The target was an SMI1 / KNR4 family protein from bacteria.

Target sequence: MSNIVDKIKSIKDVSAIKGCTTAQIREAQESLDLVFPDEYIEYVKAFGCIDFGSTEWTGLNIQGRLNTVTATQQEKNVNNAFPKKSFVLEDLAIDAKKIVVDEDGKVYLLQYEKISPLCDSITEYLDMCIKKNR

Starting nanobody, numbered sequentially along its chain: DVQLVESGGGVVQPGGSLRLSCVASGYTGRFYRMGWYRQAPGKEREKVAHINKDGIIMYADSAKGRFTISRDESKNTVYLQMNSLRPEDTAAYYCRAETSPNGPGYWGQGTLVTVSS

Here is the predicted structure of the unmutated complex.
């Protein structure tokens, strides 16, 4: 069992959809021309996408604004500063803030055209989300 | 002024079914999120399920496979179909609605579900 999957399962009032398939992961990586970090793959295979408190993560096995491919492509279409080999994990819906993750699992804040390092892993970002919802 | 009124609770035998309803009033827009929570005696309130404004449905692990959430937008009503009920599903069931992703939620007064032989 992975650390991120166990941590998500322990979150009070977390909700999810059905986890995605390996085929859906391959299709998403092809569509975005990138390789997902291991923690992201484990997350979407187990949960599809998650929601708790004010936190709403993108995922797979879902259509629309919470689909990772859709969310990433929509931001790339309107933002020339979108970093290469990266995907949208969360739209904070305030002041154009987006949480973006690269192939190494590093996490950034994208706001308008500014990209700022936020933390070093998706698990670390999850810890920030849990703390914010206290 | 948003008001949420739950109905459909009652006493049912194990293995039975109930359908809960929550009617919302006092809001003309589509809620960002509507759903159900429950609180069993001596336990903390816990999430059961929700539908967001895009029609995306999410379940807590305890509800998957037995409970189905649905919505009738014309009546501003959300439903929880509960099947294969067990004694551990005994709780007060509360409707919750949110008008924005970062705003406070609104709660109903609850409807009691008792599963016992």
């Amino acid at each position: 069992m992975s650390n991120i999957v166990d941590k998500i399962k322990s979150i009070k009032d977390v909700s999810a959809i059905k986890g995605c398939t390996t085929a859906q992961i391959r299709e998403a990586q092809e569509s975005l021309d990138l390789v997902f970090p291991d923690e992201y793959i484990e997350y979407v295979k187990a949960f599809g996408c998650i929601d708790f408190g004010s936190t709403e993560w993108t995922g797979l096995n879902i259509q629309g604004r919470l689909n990772t491919v859709t969310a990433t492509q929509q931001e790339k279409n309107v933002n020339n500063a979108f970093p290469k080999k990266s995907f949208v994990l969360e739209d904070l819906a305030i002041d154009a803030k987006k949480i973006v993750v690269d192939e190494d699992g590093k996490v950034y804040l994208l706001q308008y055209e500014k990209i700022s390092p936020l933390c070093d892993s998706i698990t670390e970002y999850l810890d920030m989300c849990i703390k914010k919802n206290r | 002024d948003v008001q949420l009124v739950e109905s459909g609770g009652g006493v049912v035998q194990p293995g039975g079914s109930l359908r809960l309803s929550c009617v919302a009033s006092g809001y003309t827009g589509r809620f960002y999120r509507m759903g159900w929570y429950r609180q069993a005696p001596g336990k903390e309130r816990e999430k059961v399920a929700h539908i967001n404004k895009d029609g995306i449905i999410m379940y807590a692990d305890s509800a998957k496979g037995r409970f189905t959430i649905s919505r009738d937008e014309s009546k501003n009503t959300v439903y929880l179909q509960m099947n294969s009920l067990r004694p551990e599903d005994t709780a007060a069931y509360y409707c919750r609605a949110e008008t924005s992703p970062n705003g406070p939620g609104y709660w109903g007064q609850g409807t009691l579900v008792t599963v016992s032989s």

All structures and binding effects described here were predicted by computation, and none was measured.

## Round 1: position 102

The first substitution was N to Y at position 102 in CDR3, where the asparagine only grazed target S54, L92 and I94. Computationally, the variant bound more favorably than the starting design and became the current lead. Y102 packed against target S54 and hydrogen-bonded to the backbone of L92, suggesting that the longer side chain bridged a gap.

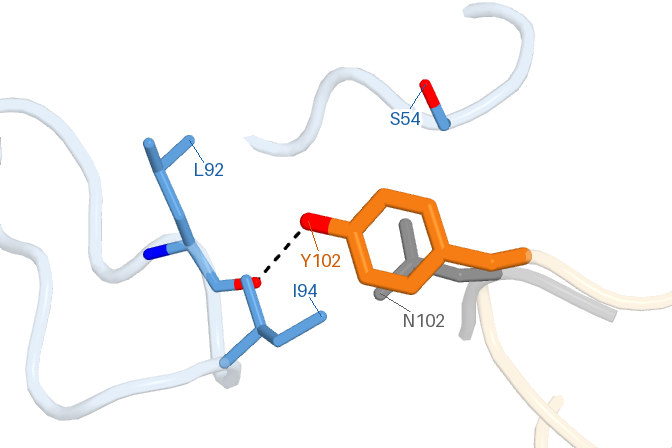
N to Y at position 102 beside target S54, L92 and I94, with the old side chain gray, the new one orange and target residues blue. Each close-up shows one of several predicted models, with close polar atoms joined by dashes; only those that persist from model to model count as bonds in the text.

## Round 2: position 50

H to R at position 50 replaced a CDR2 histidine that lay against target D51. In silico, affinity fell sharply, and the lead was kept. No reliable complex emerged. Although arginine complements aspartate in charge, binder R33 and K47 already paired with target D51, so another long cation may have crowded the site.

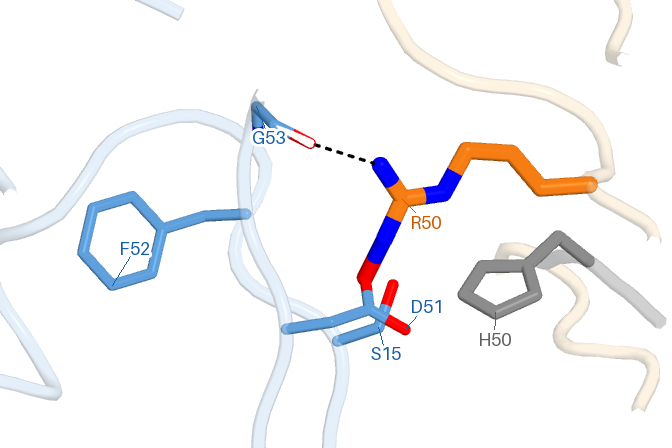
H to R at position 50, with target S15, D51, F52 and G53.

## Round 3: position 32

Y to L at position 32 altered a CDR1 tyrosine that packed on and hydrogen-bonded to target E56. With leucine installed, the nanobody was predicted to be a far inferior binder, and it was set aside. Its placement was uncertain, but leucine could not have supplied the tyrosine's side-chain hydrogen bond.

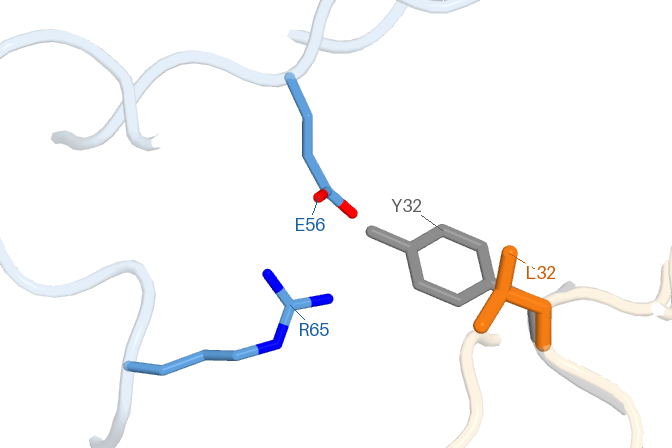
Y to L at position 32, laid onto the earlier pose, with target E56 and R65.

## Round 4: position 101

P to L at position 101 changed a CDR3 proline that had little contact with target S54. The variant was predicted to be affinity-enhancing and became the current lead. L101 packed against target S54 and E56, probably through its greater reach. Elsewhere, binder M58 met target I50, and binder K53 no longer sat near the like charge of target R65, which may also have helped.

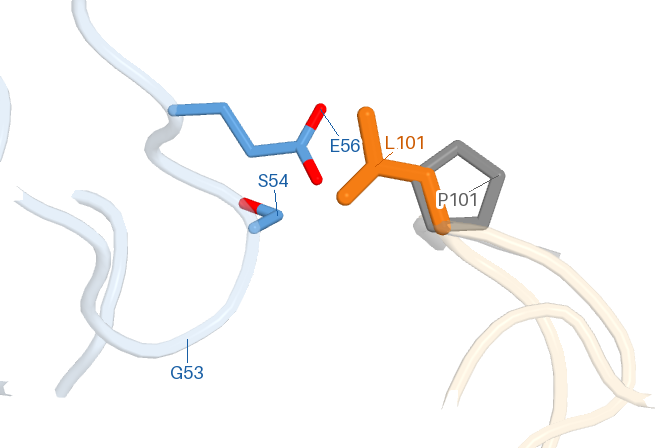
P to L at position 101, with target G53, S54 and E56.

## Round 5: positions 30 and 52

R to S at position 30 in CDR1 accompanied N to F at position 52 in CDR2. R30 had no lasting target contact, while N52 brushed target E56 and R65. Computationally, this variant bound far more favorably than the current lead and replaced it.

S30 remained uninvolved, whereas F52 packed on target D51 and E56, and binder M58 lost its packing on target I50 and D51. Even acidic residues offer methylene groups for a ring to rest on, making F52 a plausible contributor, though neither substitution was tested alone.

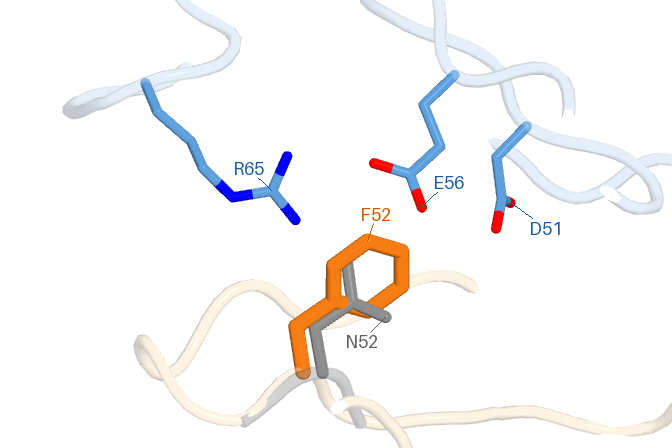
N to F at position 52, with target D51, E56 and R65.

## Round 6: positions 58 and 99

M to F at position 58 was paired with T to I at position 99. M58, in CDR2, rested on target S15, A16 and C49, while T99, in CDR3, made no steady contact. In silico, the pair lowered affinity greatly and was dropped. F58 kept the methionine's partners and added target I17, I50, D51 and L66, while I99 stayed out of contact. These contacts did not explain the decline.

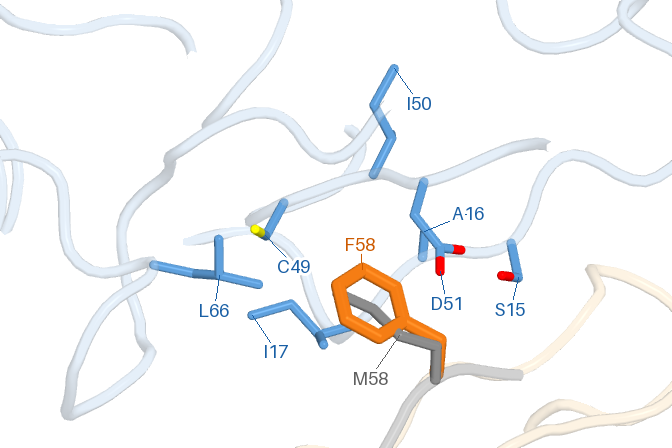
M to F at position 58, with target S15, A16, I17, C49, I50, D51 and L66.

## Round 7: position 54

D to N at position 54 changed the CDR2 aspartate that formed a salt bridge with target R65. With asparagine installed, the nanobody was expected to be a much poorer binder, so the lead stood. The complex could not be modelled with confidence. Asparagine has nearly the shape of aspartate, which pointed to the missing charge as the cause.

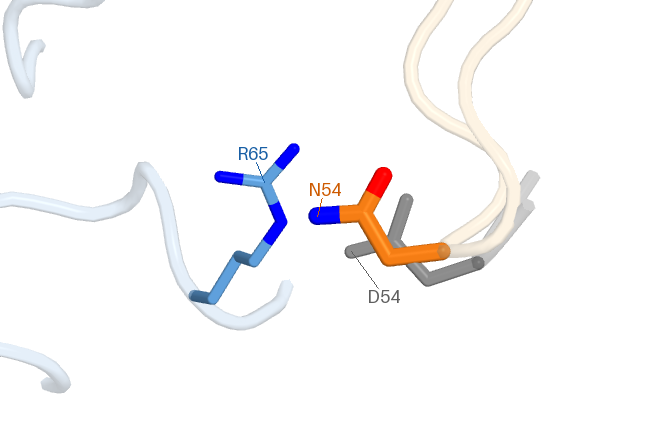
D to N at position 54, laid onto the earlier pose, with target R65.

## Round 8: positions 57 and 59

I to T at position 57 came with Y to F at position 59, both in CDR2. I57 skimmed target I17, and the backbone of Y59 hydrogen-bonded to that of target A16. The variant was predicted to be affinity-preserving and was not adopted. Both contacts persisted, and binder M58 regained target I50 and D51. A bond between backbones needs no particular side chain, which probably explained the tolerance.

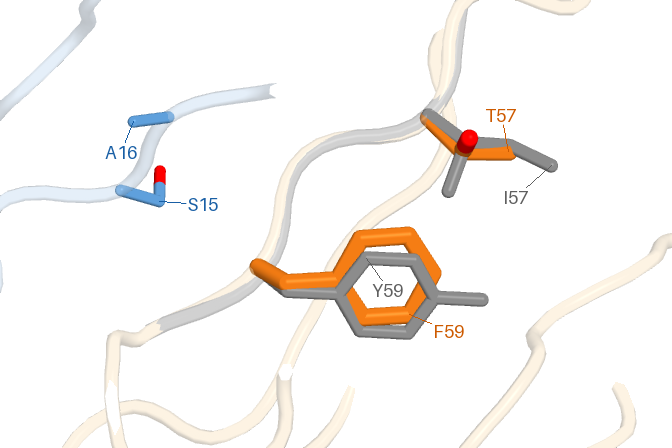
I to T at position 57 and Y to F at position 59, with target S15 and A16.

## Round 9: position 101

L to Y at position 101 replaced the leucine lying against target S54 and E56. Computationally, the variant bound less favorably than the current lead, which was retained. Y101 hydrogen-bonded to the backbone of target S54 and packed on E56 and A93, but binder Y102 lost its packing on S54. The adjacent rings may have competed for the same surface.

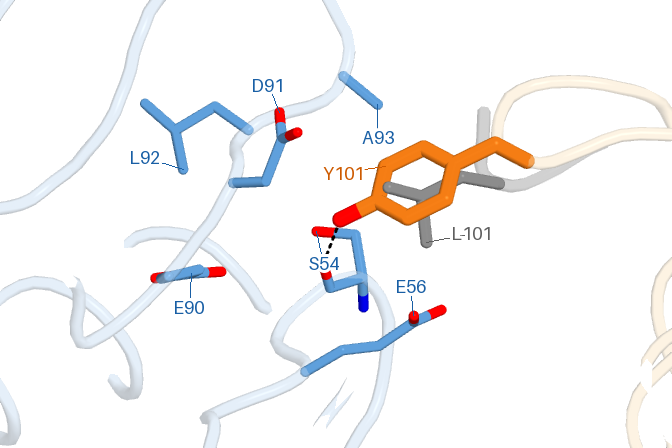
L to Y at position 101, with target S54, E56, L92 and A93 among the residues drawn.

## Round 10: positions 58 and 101

M to F at position 58 was combined with L to P at position 101. The methionine touched target S15, A16 and C49, and the leucine touched S54 and E56. In silico, affinity dropped steeply, and the pair was discarded.

F58 spread as in round 6, and P101 made only glancing contacts. Binder I56 left target I62, and binder Y59 lost its backbone bond to target A16, while binder K64 traded packing on A16 for a hydrogen bond to its backbone. Both a disturbed CDR2 and the loss of leucine could have contributed.

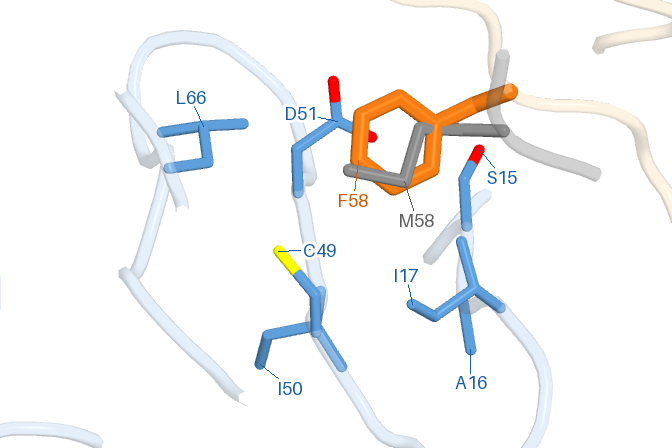
M to F at position 58, with target S15, A16, I17, C49, I50, D51 and L66.

## Round 11: position 52

F to Y at position 52 added a hydroxyl to the ring resting on target D51 and E56. With tyrosine installed, the nanobody was predicted to be an equivalent binder, and phenylalanine stayed. Y52 hydrogen-bonded to both acids and still packed on E56, while binder M58 regained target D51. The new bonds may merely have repaid the cost of stripping water from these polar groups.

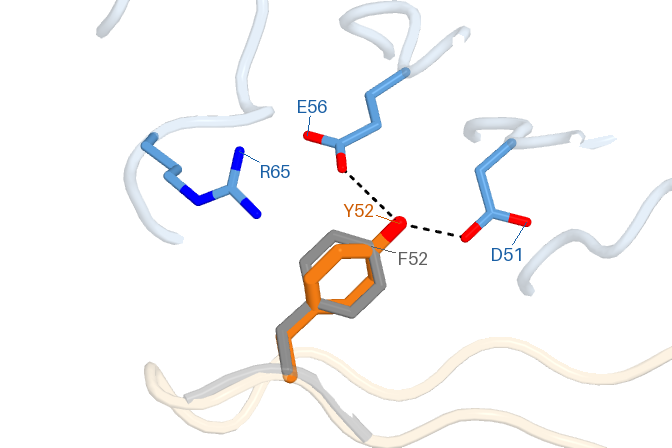
F to Y at position 52, with target D51, E56 and R65.

## Round 12: positions 56 and 58

I to V at position 56 was joined by M to Y at position 58. I56 packed on target I62 and L66, and M58 on S15, A16 and C49. The variant was predicted to be strongly affinity-lowering and was not kept. It had no dependable binding pose. Valine may have fallen short of the hydrophobic patch, or tyrosine may have been too bulky, but the effects could not be separated.

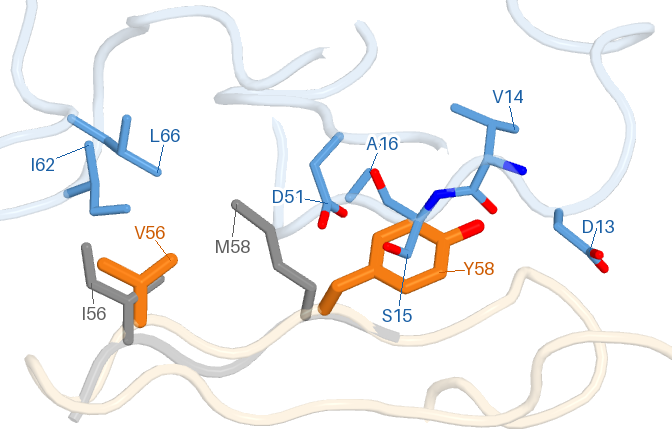
I to V at position 56 and M to Y at position 58, laid onto the earlier pose, with target residues including S15, A16, D51, I62 and L66.

## Round 13: positions 32 and 54

Y to L at position 32 was combined with D to T at position 54. Y32 packed on target E56 and hydrogen-bonded to E56 and R65, while D54 paired with R65. Computationally, the variant bound far less favorably, leaving the lead unchanged. No trustworthy pose was found, perhaps because target R65 lost both polar partners at once.

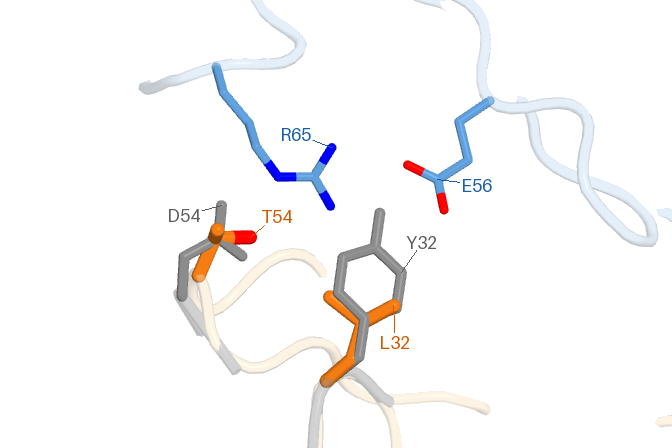
Y to L at position 32 and D to T at position 54, laid onto the earlier pose, with target E56 and R65.

## Round 14: position 54

D to Y at position 54 put an aromatic ring in place of the aspartate paired with target R65. In silico, affinity fell markedly, and the aspartate was retained. The binding mode was unresolved. Tyrosine can stack against arginine, but that apparently offered no replacement for the salt bridge.

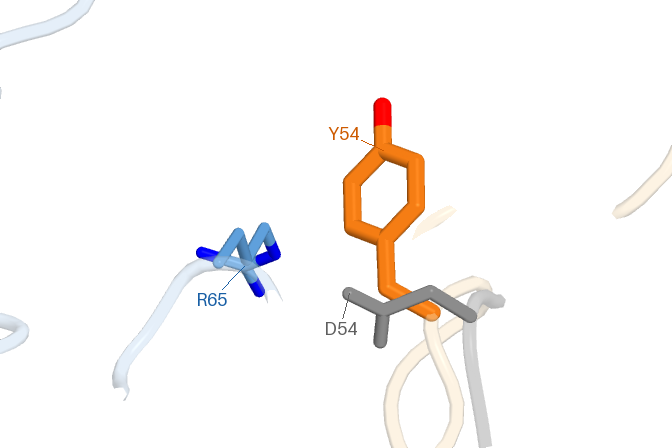
D to Y at position 54, laid onto the earlier pose, with target R65.

## Round 15: position 54

D to S at position 54 exchanged the same partner of target R65 for a small polar residue. With serine installed, the nanobody was predicted to be a much weaker binder, and the lead held. Again, no convincing complex formed. Small, similarly shaped and large neutral residues had fared alike, implicating charge more than size.

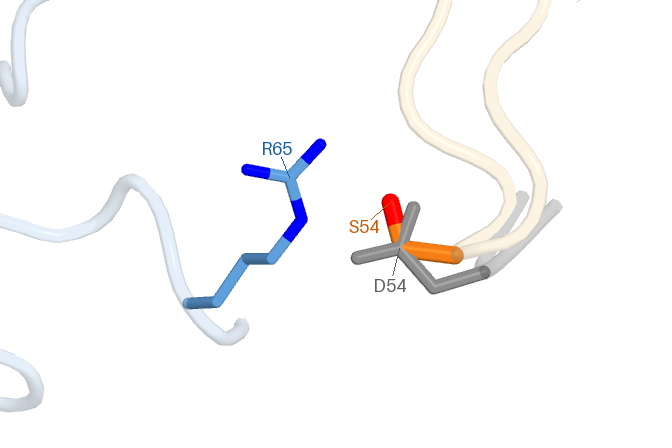
D to S at position 54, laid onto the earlier pose, with target R65.

## Round 16: position 32

Y to L at position 32 was tried alone on the current lead, whose tyrosine engaged target E56 and R65. The variant was predicted to be affinity-lowering, though less severely than in round 3, and was rejected. L32 made no sustained target contact, and binder M58 regained target I50 and D51. The substitutions adopted since round 3 may have held the complex together despite the lost hydrogen bonds.

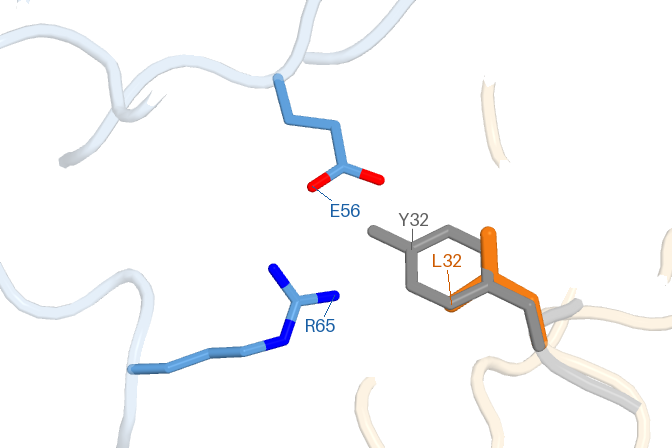
Y to L at position 32, with target E56 and R65.

## Round 17: position 99

T to E at position 99 changed a CDR3 residue with no regular target partner. Computationally, the variant bound comparably to the current lead, which was kept. Binder M58 picked up target D51, but E99 engaged nothing steadily, so its charge probably lay too far away to matter.

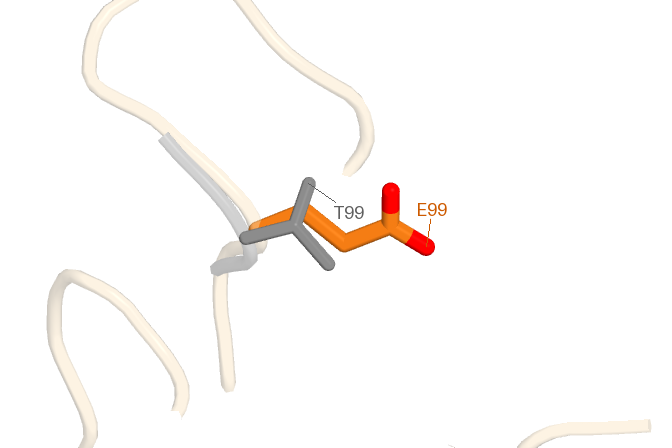
T to E at position 99, with no target residue close enough to be drawn.

## The design and its target

The best design was the lead from round 5, carrying R to S at position 30, N to F at position 52, P to L at position 101 and N to Y at position 102. Its interface was modelled with confidence, and it was predicted to bind far better than the starting nanobody.

Final sequence: DVQLVESGGGVVQPGGSLRLSCVASGYTGSFYRMGWYRQAPGKEREKVAHIFKDGIIMYADSAKGRFTISRDESKNTVYLQMNSLRPEDTAAYYCRAETSLYGPGYWGQGTLVTVSS

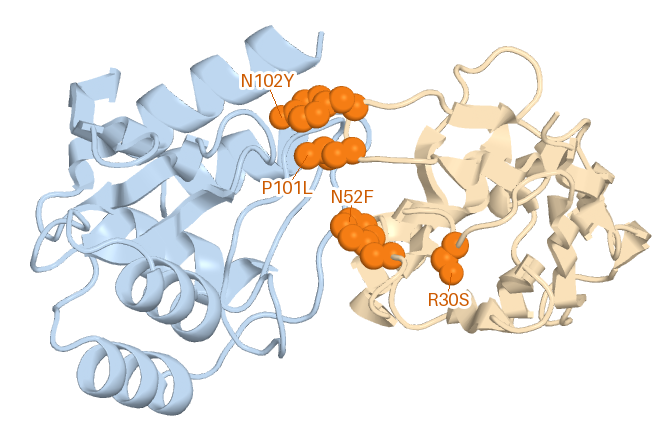
The final complex, with the target pale blue, the binder pale orange and side chains that differ from the start as orange spheres.

The predictions favored a polar core around target D51, E56 and R65. The binder did best with an acid at position 54 facing R65, a hydrogen-bonding tyrosine at 32, and histidine at 50 beside D51. Binder R33 and K47 formed salt bridges in this core, and binder E44 and R45 held target K12, though none of those residues was varied.

Around the core, the predictions favored well-fitted packing: leucine at 101 against target S54 and E56, tyrosine at 102 reaching target L92 and I94, and either phenylalanine or tyrosine at 52. Binder I56 on target I62 and L66, and the flexible binder M58 on target S15, A16 and C49, appeared worth keeping. Positions 57, 59 and 99 tolerated some change.

The predictions argued against a neutral residue at 54, arginine at 50, leucine at 32, and proline or tyrosine at 101. Aromatic residues at 58 were also suspect, although they were tested only alongside other substitutions. Added contacts did not reliably improve predicted binding, particularly when existing ones were lost.